The target is the YlbF-family cell fate regulator (YheA/YmcA/DUF963 family) from Longibaculum muris, and the sequence used here may be only one domain of it: MEEIINELIDAILKDEKFKAYQQAQEALYDEKTLALLSRQKTMQEDYLRLKNYLDESSLSQMKDELREIKKEVLDNPKIKAYYQTYHELNDLLEDVTKTVFQGISEDITLERFQL
The binder is a 94-residue minibinder, and its starting sequence is: SKKARLARFLAKAEEMKKPLDEIFNALMKKKKEAEGDPKEEKQVKLLIKLLAKQFKKYLGDPLQVIAGALSDPEAQKIYEEIKSILEKIEAAAN

This is the structural model for those sequences.
């Protein structure tokens, strides 16, 4: 049993989905991408703080700026790769987990127990 | 019946203690083998973190809800034992 578990761990570490996620995670931590995410967060917080105090023109401009930075975030290839590779890797690990637990997840749903 | 399904879940959760301990030992062995190589250390720690999250989602969290809802001493004991193992795995990611 220990040998099989060791082989499984080694297979995951060598899997292209794991490598792709690791590379995407590393790429996400560059100065430019982090600055973009920080700018988005700051602008969202500023909007929420100021929205009830600004005139219509100023509020409209803040909304336009938020729309532009949201598009820039969504179009950022490093951010896209991070989410895509995370999703693919998470699907792999979910399959491994279900196999290890021998179908226990099928019996766990709260709906089945109706608690 | 609802009671019968719960008993099967608890018995299966208890059966998972040994496989989970074996997984923990294998992850610790891999982590020790990676010492001295920062790239391998990061890879192993990342895997441990992701697996701990999966095990919490598919076993730890449901078991906590069930043990809390039932107030059953046996269910609580199984939960605490599984929780202890999952916490060891999570801590190994550091």
């Amino acid at each position: 049993m220990e040998e099989i578990i060791n082989e499984l761990i080694d297979a995951i570490l060598k899997d292209e989905k794991f490598k792709a996620y690791q590379q995407a995670q590393e790429a996400l931590y560059d100065e430019k991408t982090l600055a973009l995410l920080s700018r988005q967060k700051t602008m969202q917080e500023d909007y929420l703080r100021l929205k009830n105090y600004l005139d219509e023109s100023s509020l409209s401009q803040m909304k336009d700026e938020l729309r532009e930075i949201k598009k820039e975030v969504l179009d950022n290839p490093k951010i896209k790769a991070y989410y895509q590779t995370y999703h693919e890797l998470n699907d792999l690990l979910e399959d491994v987990t279900k196999t290890v637990f021998q179908g226990i997840s099928e019996d766990i749903t709260l709906e089945r127990f109706q608690l | 019946s609802k009671k019968a399904r719960l008993a099967r879940f608890l018995a299966k959760a208890e059966e998972m203690k040994k496989p989970l301990d074996e997984i923990f030992n294998a992850l610790m062995k891999k982590k020790k083998e990676a010492e001295g190589d920062p790239k391998e250390e990061k890879q192993v720690k990342l895997l441990i973190k992701l697996l701990a999250k999966q095990f919490k989602k598919y076993l730890g969290d449901p078991l906590q809800v069930i043990a809390g809802a039932l107030s059953d001493p046996e269910a609580q004991k199984i939960y605490e034992e599984i929780k202890s193992i999952l916490e060891k795995i999570e801590a190994a990611a550091n």

Proteins of this family are known from bacteria as regulators of sporulation, competence and biofilm development. The site on the target is mostly helical. One part is the first helix, from E2 through I5, I9, I12 and L13 to F18, Y21 and Q22. Another is a later helix carrying Y86, L89, L93, E94, T97 and F101. After a short turn, the segment from I104 to E111 and the tail at R112, Q114 and L115 complete it. The surface is largely greasy, with acidic residues (E2, D10, E94, D107, E111) set around it.

The starting binder meets this site with two helices. On helix 1, F9, K12, M16, L20, I23 and L27 run along the target's I108, I104, F101, I5 and I9, and K30 forms a salt bridge with D10. On helix 2, L46, L47 and L50 cover F18, L13 and L89, while Q54, F55, Y58 and L59 lie along L93, T97 and F101. Nothing here has been tested at the bench: the structures are computed, and so is every verdict on binding.

Trial 1 makes the edit Q43K, on helix 2 of the binder. The predicted binding outcome for Q43K, with the starting design as the point of comparison, is a wash. Q43 rests against the target's F18 and Q22 and hydrogen-bonds to Q22. K43 keeps both neighbors but loses that bond, while R5 at the far end of the site picks up a hydrogen bond to the backbone of R112. Lysine's long carbon chain can probably cover F18 about as well as glutamine does. The starting design remains the running best.

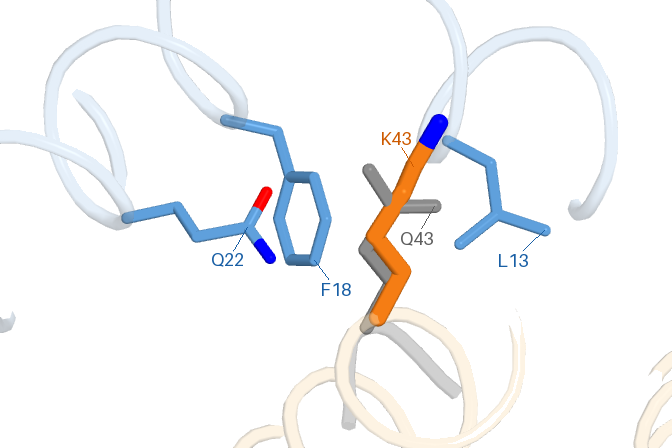
Q43K on the binder, with the old side chain in gray, the new one in orange and target residues L13, F18 and Q22 in blue. Only one of the repeated predictions is pictured each time, with dashes for its possible hydrogen bonds; the text counts only contacts that most of the models share.

Trial 2 makes the edit F55L, on helix 2 where the binder faces the target's F101. The F55L variant is predicted to leave this binder better able to bind the target, by a plain margin. F55 touches both T97 and F101; L55 keeps only F101. Other contacts shift along helix 1: R8 forms a salt bridge with E111, K12 reaches D107 and E15 reaches I104, while F9 loses I104 and I108. Q54 also gives up T97. A plausible reading is that a smaller greasy side chain still suits F101 and lets the rest of the interface settle better. F55L is carried forward as the new running best.

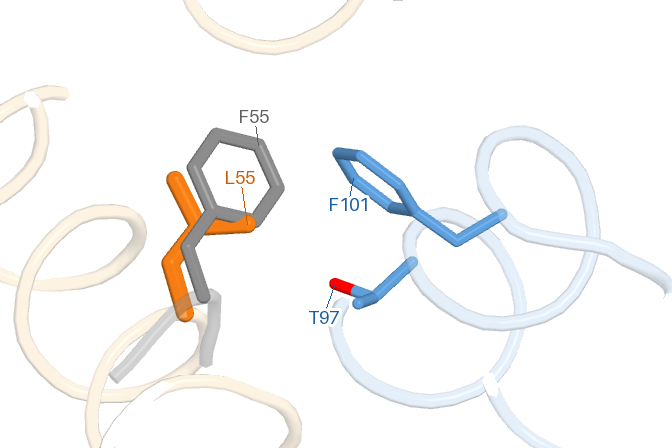
F55L on the binder, beside target residues T97 and F101.

Trial 3 joins two edits on helix 2, Q43K/Y58E. Re: Q43K/Y58E on this binder, the model expects it to bind the target just like the running best. K43 now hydrogen-bonds to the backbone of the target's L13 and lies against L13, F18 and Q22. Y58 has only a faint hold on T97 and S105 in this pose; E58 sits against T97 but brings its negative charge near that of E94. R5 also loses its contact with E111. Like charges should repel, so the new lysine contacts may be offsetting a cost at position 58, though the pair cannot show this. The running best is unchanged.

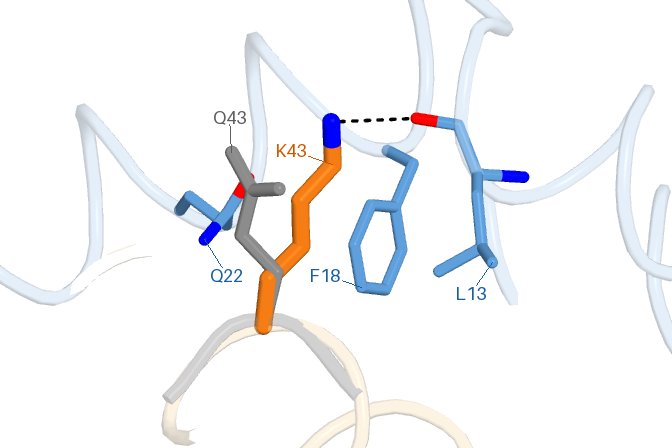
Q43K as it appears in the Q43K/Y58E variant, with target residues L13, F18 and Q22.

Trial 4 is Q43K/Q54N, again both on helix 2. Here Q43K/Q54N is examined, and predicted binding to the target is unaffected by it. K43 makes the same hydrogen bond to the backbone of L13 and rests on L13 and F18. Q54 lies against the target's L93 and E94; the shorter N54 keeps L93, leaves E94 and hydrogen-bonds to T97. L55 loses F101 and P62 loses R112. Asparagine is polar like glutamine, so one modest polar contact seems to stand in for another. The running best stays as it was.

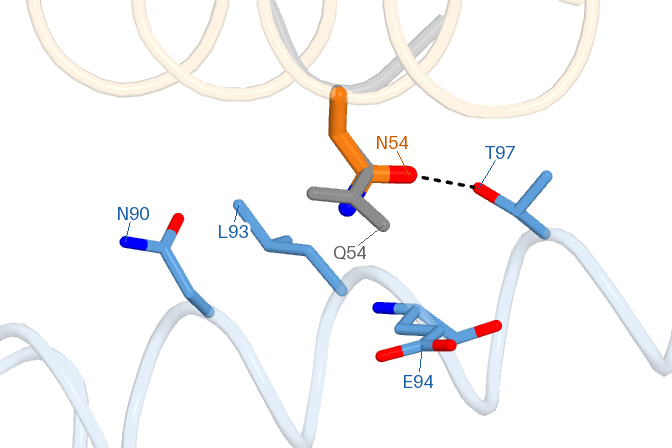
Q54N on the binder, with target residues N90, L93, E94 and T97.

Trial 5 is P19R/Q43K, which pairs an edit on helix 1 with the same lysine on helix 2. With P19R/Q43K applied, binding to the target is presumably enhanced, again by a plain margin. P19 touches only the target's F101. R19 spreads over M1, V100, F101 and I104 and hydrogen-bonds to the backbone of V100. K43 again bonds to the backbone of L13 and sits against L13, F18 and Q22. K12, I23 and Y58 gain contacts with I108, V100 and F101, while E22 loses a hydrogen bond to the backbone of E2. Arginine's length and polar tip probably account for the wider contact at position 19. Since Q43K alone made no difference on the starting design, suspicion falls on P19R, but no variant isolates it here. Both edits are carried forward in the new running best.

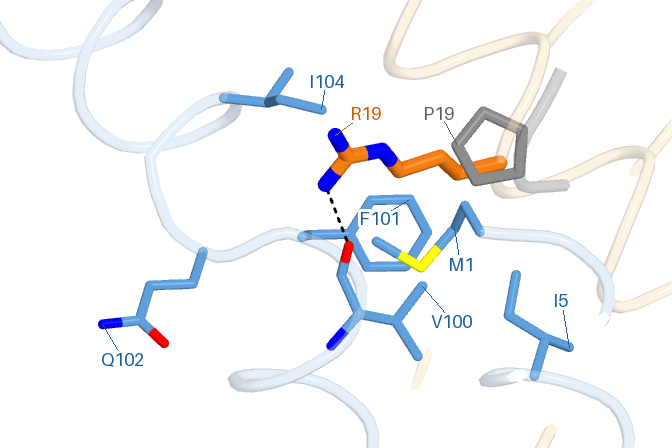
P19R on the binder, with target residues M1, I5, V100, F101, Q102 and I104.

Trial 6 makes the edit E22V, on helix 1 near the start of the target chain. The predicted binding outcome for E22V, with the running best as the point of comparison, is a wash. E22 lies against the target's E2, with two negative charges close together. V22 removes that clash of charge and adds I5 to its contacts, but I23 next door loses V100. Relief from repulsion might be expected to help; the contacts don't clearly show why it doesn't. The running best keeps E22.

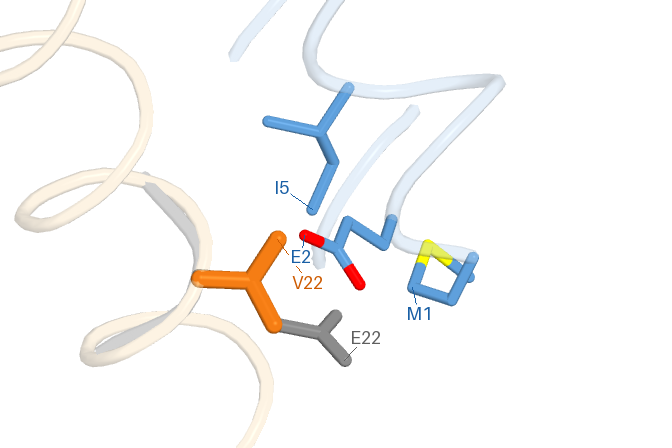
E22V on the binder, with target residues M1, E2 and I5.

Trial 7 is K2R/A13Q, both on helix 1. The K2R/A13Q variant is predicted to leave this binder just as able to bind the target. K2 has no lasting partner on the target, and R2 finds L115 in its tail. A13 only grazes I108, and Q13 loses even that. R19 adds a hydrogen bond to the backbone of Q102, and V65 and I66 reach L110, but R5 lets go of Q114, K12 of I108 and L20 of F101. Both positions offer the binder little to begin with, which may be why changing them matters so little. Neither edit is kept.

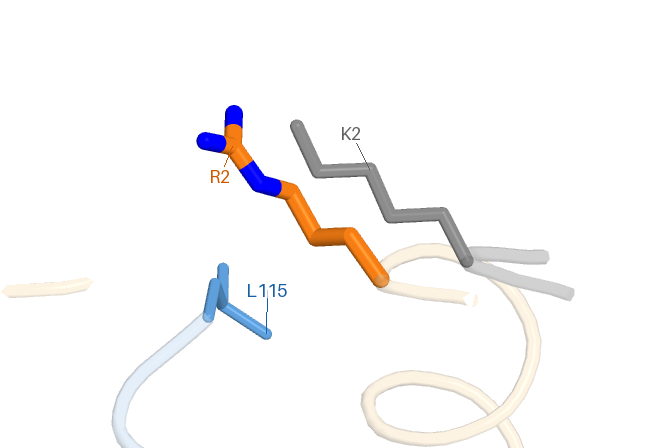
K2R near target residue L115, with the old binder laid onto the new pose.

Trial 8 makes the edit L55M, returning to the position that faces F101. Re: L55M on this binder, the model expects it to bind the target just like the running best. L55 and M55 both rest on F101. F9 gains L115, and Y58 loses its hydrogen bond to S105. Methionine is greasy and not aromatic, as leucine is, so it probably serves F101 in much the same way. L55 stays.

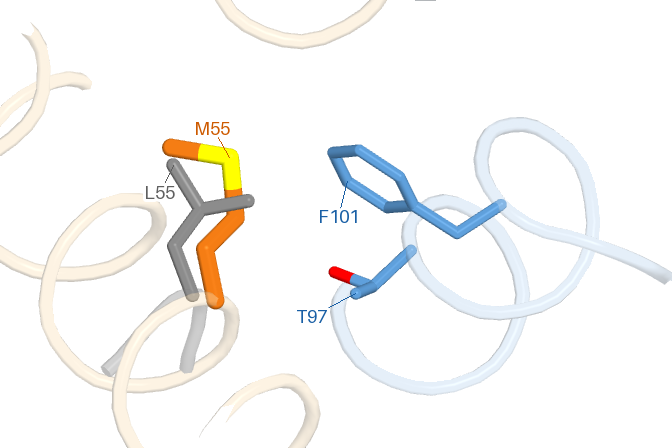
L55M on the binder, with target residues T97 and F101.

Trial 9 makes the edit L50P, in the middle of helix 2. Here L50P is examined, and predicted binding to the target is unaffected by it. L50 sits among the target's Y21, Y86 and L89; P50 touches L93 instead. K12 gains a hydrogen bond to the backbone of G103, L46 gains Q22 and L51 gains L93. Against that, K43 loses its bond to the backbone of L13, R5 loses Q114 and I23 loses V100. Proline usually disturbs a helix, and the contacts don't explain why the model tolerates it here. The running best keeps L50.

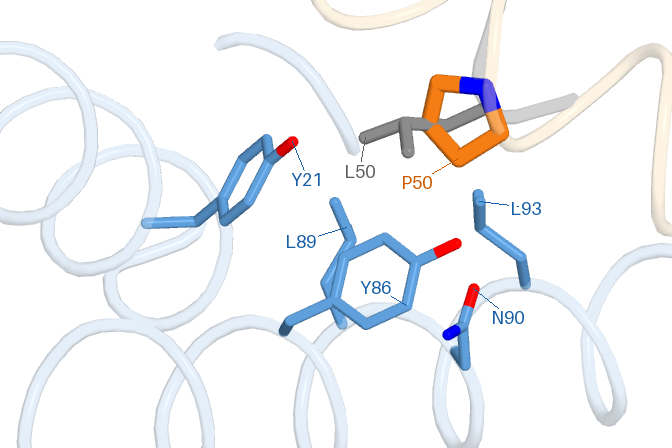
L50P on the binder, with target residues Y21, Y86, L89, N90 and L93.

Trial 10 is L27F/L51R, one edit on each helix. With L27F/L51R applied, binding to the target is presumably reduced, and by a large margin. In the running best, L27 lies on the target's I9, and L51 lightly touches I9, L93 and T97. The model gives the variant no trustworthy placement on the target, so there are no new contacts to compare. A likely reason is that R51 puts a charge into a greasy stretch of the interface, but F27 may share the blame, and the pair doesn't separate them. The running best is unchanged.

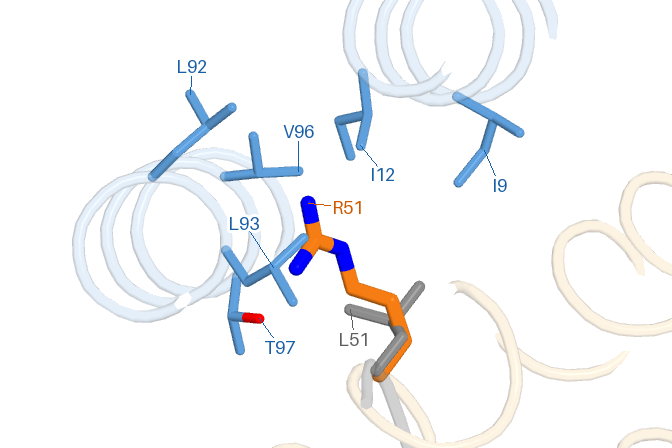
L51R laid onto the earlier design's pose, with target residues I9, I12, L92, L93, V96 and T97.

Trial 11 is R19F/Q54Y, again one edit on each helix. The predicted binding outcome for R19F/Q54Y, with the running best as the point of comparison, is a loss, a plain one. F19 touches M1, I5, V100 and F101 but gives up I104 and the hydrogen bond to the backbone of V100. Y54 gains on paper: it bonds to N90 and lies against N90, L93, E94 and T97. K39 also forms a salt bridge with E26, while R5 loses Q114 and E15 loses I104. Phenylalanine cannot replace arginine's polar bond, which may be part of the cost, though Y54 could be responsible too. R19 and Q54 remain.

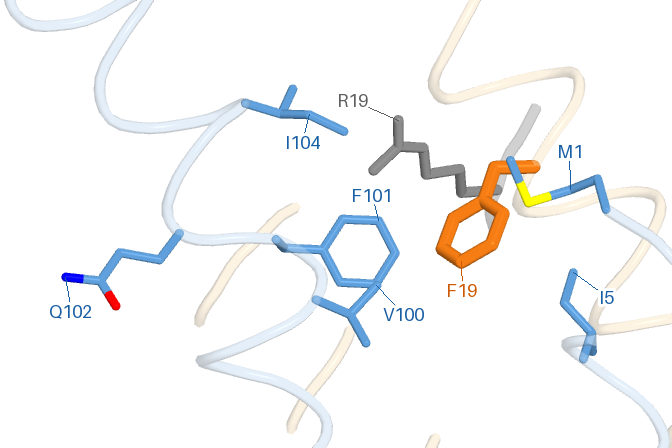
R19F on the binder, with target residues M1, I5, V100, F101, Q102 and I104.

Trial 12 is L50P/Y58K, both on helix 2. The L50P/Y58K variant is predicted to leave this binder just as able to bind the target. P50 trades Y21 and Y86 for L93 and keeps L89. Y58 lies against T97, K98, F101 and S105 and hydrogen-bonds to S105; K58 drops all of these and forms a salt bridge with E94. R19 gains a bond to the backbone of Q102, and K43 loses its bond to the backbone of L13. The attraction between lysine and E94 plausibly makes up for the lost tyrosine contacts. The running best stands.

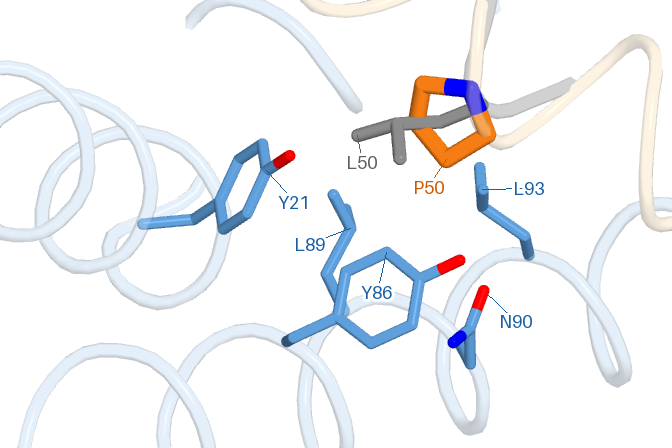
L50P as it appears in the L50P/Y58K variant, with target residues Y21, Y86, L89, N90 and L93.

Trial 13 makes the edit K2D, near the start of the binder. Re: K2D on this binder, the model expects it to bind the target just like the running best. Neither K2 nor D2 has a lasting partner on the target, and the only change noted is that Y58 loses its hydrogen bond to S105. Even a reversed charge probably counts for little where nothing is touched. K2 stays.

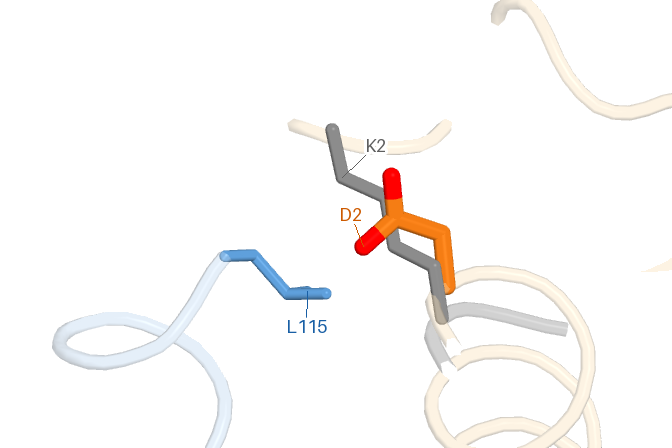
K2D on the binder, with target residue L115.

Trial 14 is K2Q/K30I, both on helix 1. Here K2Q/K30I is examined, and predicted binding to the target is unaffected by it. Q2 just brushes Q114. K30 forms a salt bridge with the target's D10 and lies on L13; I30 gives up the salt bridge, keeps L13 and adds I9. Greasy contact may be compensating for the lost charge pair. Neither edit is carried forward.

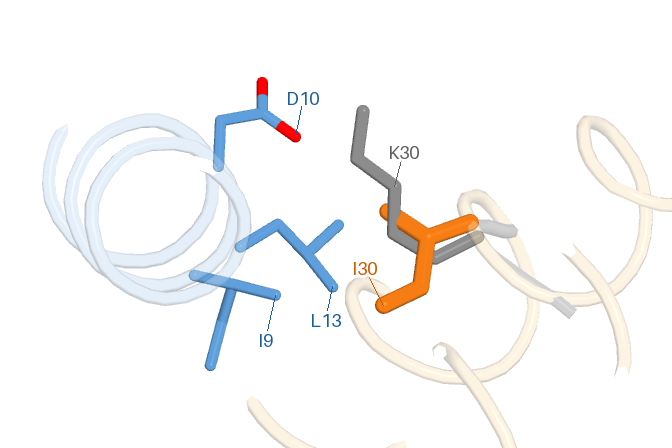
K30I on the binder, with target residues I9, D10 and L13.

Trial 15 makes the edit E22D, at the position beside E2. With E22D applied, binding to the target is presumably maintained. D22 is shorter but still negative, so it stays in the same unfavorable company with the target's E2, and it adds a contact with I5. Keeping the charge probably keeps the balance much as it was. E22 stays.

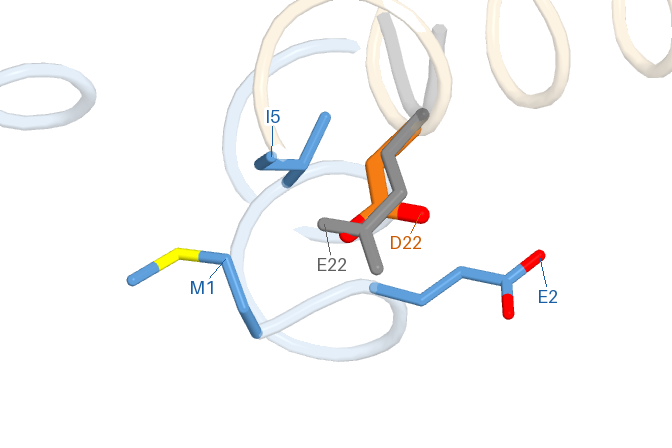
E22D on the binder, with target residues M1, E2 and I5.

Trial 16 makes the edit A26H, on helix 1 facing the target's N6. The predicted binding outcome for A26H, with the running best as the point of comparison, is a wash. A26 merely rests on N6. H26 hydrogen-bonds to N6 and D10 and reaches I9, and R19 gains I5; in exchange, I23 loses V100 and Y58 loses its bond to S105. The new polar contacts may simply be offset by those losses. A26 stays.

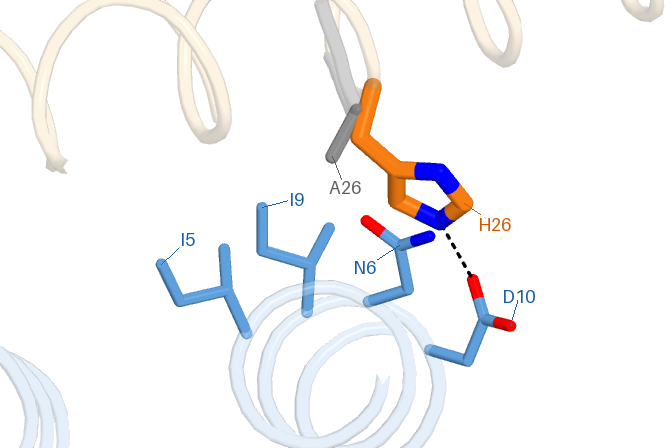
A26H on the binder, with target residues I5, N6, I9 and D10.

Trial 17 is L6G/K29D, both on helix 1. The L6G/K29D variant is predicted to leave this binder just as able to bind the target. L6 has a marginal touch on L115 and K29 one on N6; G6 and D29 have none that lasts. With so little contact at either position, there is probably little to lose. The running best is unchanged.

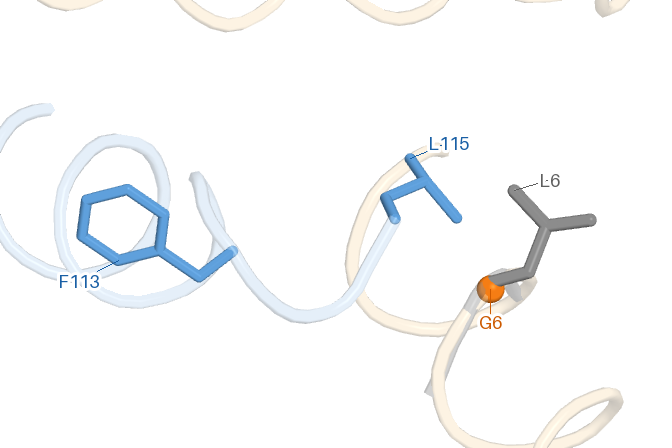
L6G on the binder, with target residues F113 and L115.

Trial 18 makes the edit E15D, on helix 1 beside I104. Re: E15D on this binder, the model expects it to bind the target just like the running best. Both E15 and D15 lie against I104, and Y58 loses its hydrogen bond to S105. Aspartate is only one carbon shorter and has the same charge, so a small effect is unsurprising. E15 stays.

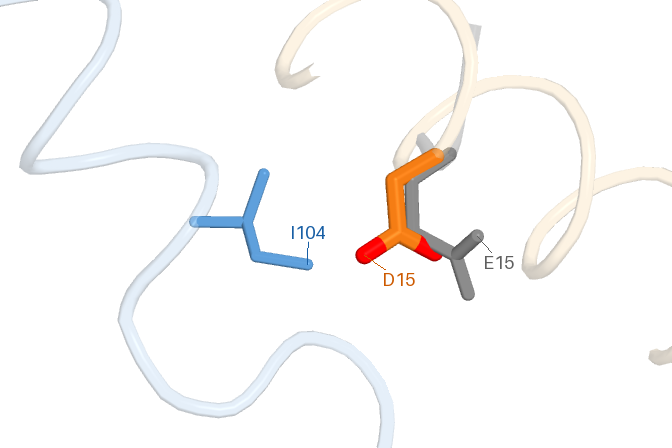
E15D on the binder, with target residue I104.

The overall best is therefore the variant from trial 5, which carries P19R, Q43K and F55L and is predicted to bind better than the starting design: SKKARLARFLAKAEEMKKRLDEIFNALMKKKKEAEGDPKEEKKVKLLIKLLAKQLKKYLGDPLQVIAGALSDPEAQKIYEEIKSILEKIEAAAN

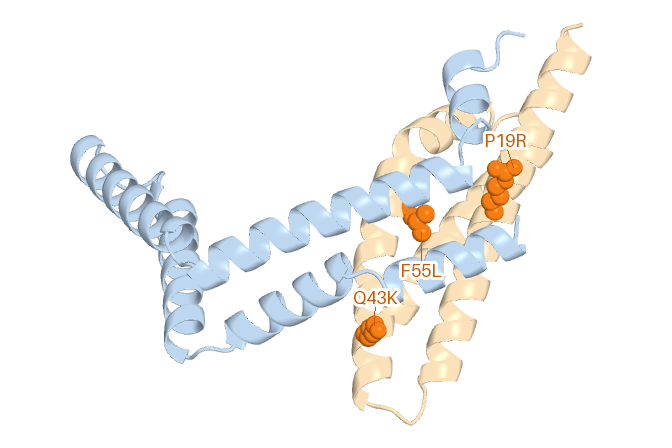
The whole final complex, with the target in pale blue, the binder in pale orange and the side chains that differ from the start as orange spheres.

What this target seems to want, as far as the predictions go, is a greasy two-helix face with polar groups placed around it. On helix 1, M16, L20, I23 and L27 cover F101, I5 and I9; on helix 2, L46, L47, L55 and L59 cover F18, L13 and F101. Most of these were never varied alone, so their importance is read from contacts only. Position 55 is the clearest lesson: the predictions favor leucine over phenylalanine against F101, with methionine as good as leucine.

Position 19 appears to favor arginine, which reaches the backbone of V100. Proline gives way to it in a winning pair and phenylalanine replaces it in a losing one, so the evidence agrees but never isolates the residue. Position 43 accepts glutamine or lysine. Position 30 can pair lysine with D10 or, it seems, set isoleucine on I9 and L13. Position 58 tolerates tyrosine, glutamate or lysine in the pairs tried, with lysine the better match in charge for E94. Position 22 is indifferent to glutamate, aspartate or valine, and position 50 unexpectedly accepts proline, which is no reason to scatter prolines through the helices.

The predictions advise most strongly against combining phenylalanine at 27 with arginine at 51, and a charge amid I9, L93 and T97 is the likelier hazard. Phenylalanine at 19 together with tyrosine at 54 is also best avoided, even though that tyrosine makes more contacts: added contacts alone do not promise better binding. Positions 2, 6, 13 and 29 barely meet the target, and edits there are expected to change little.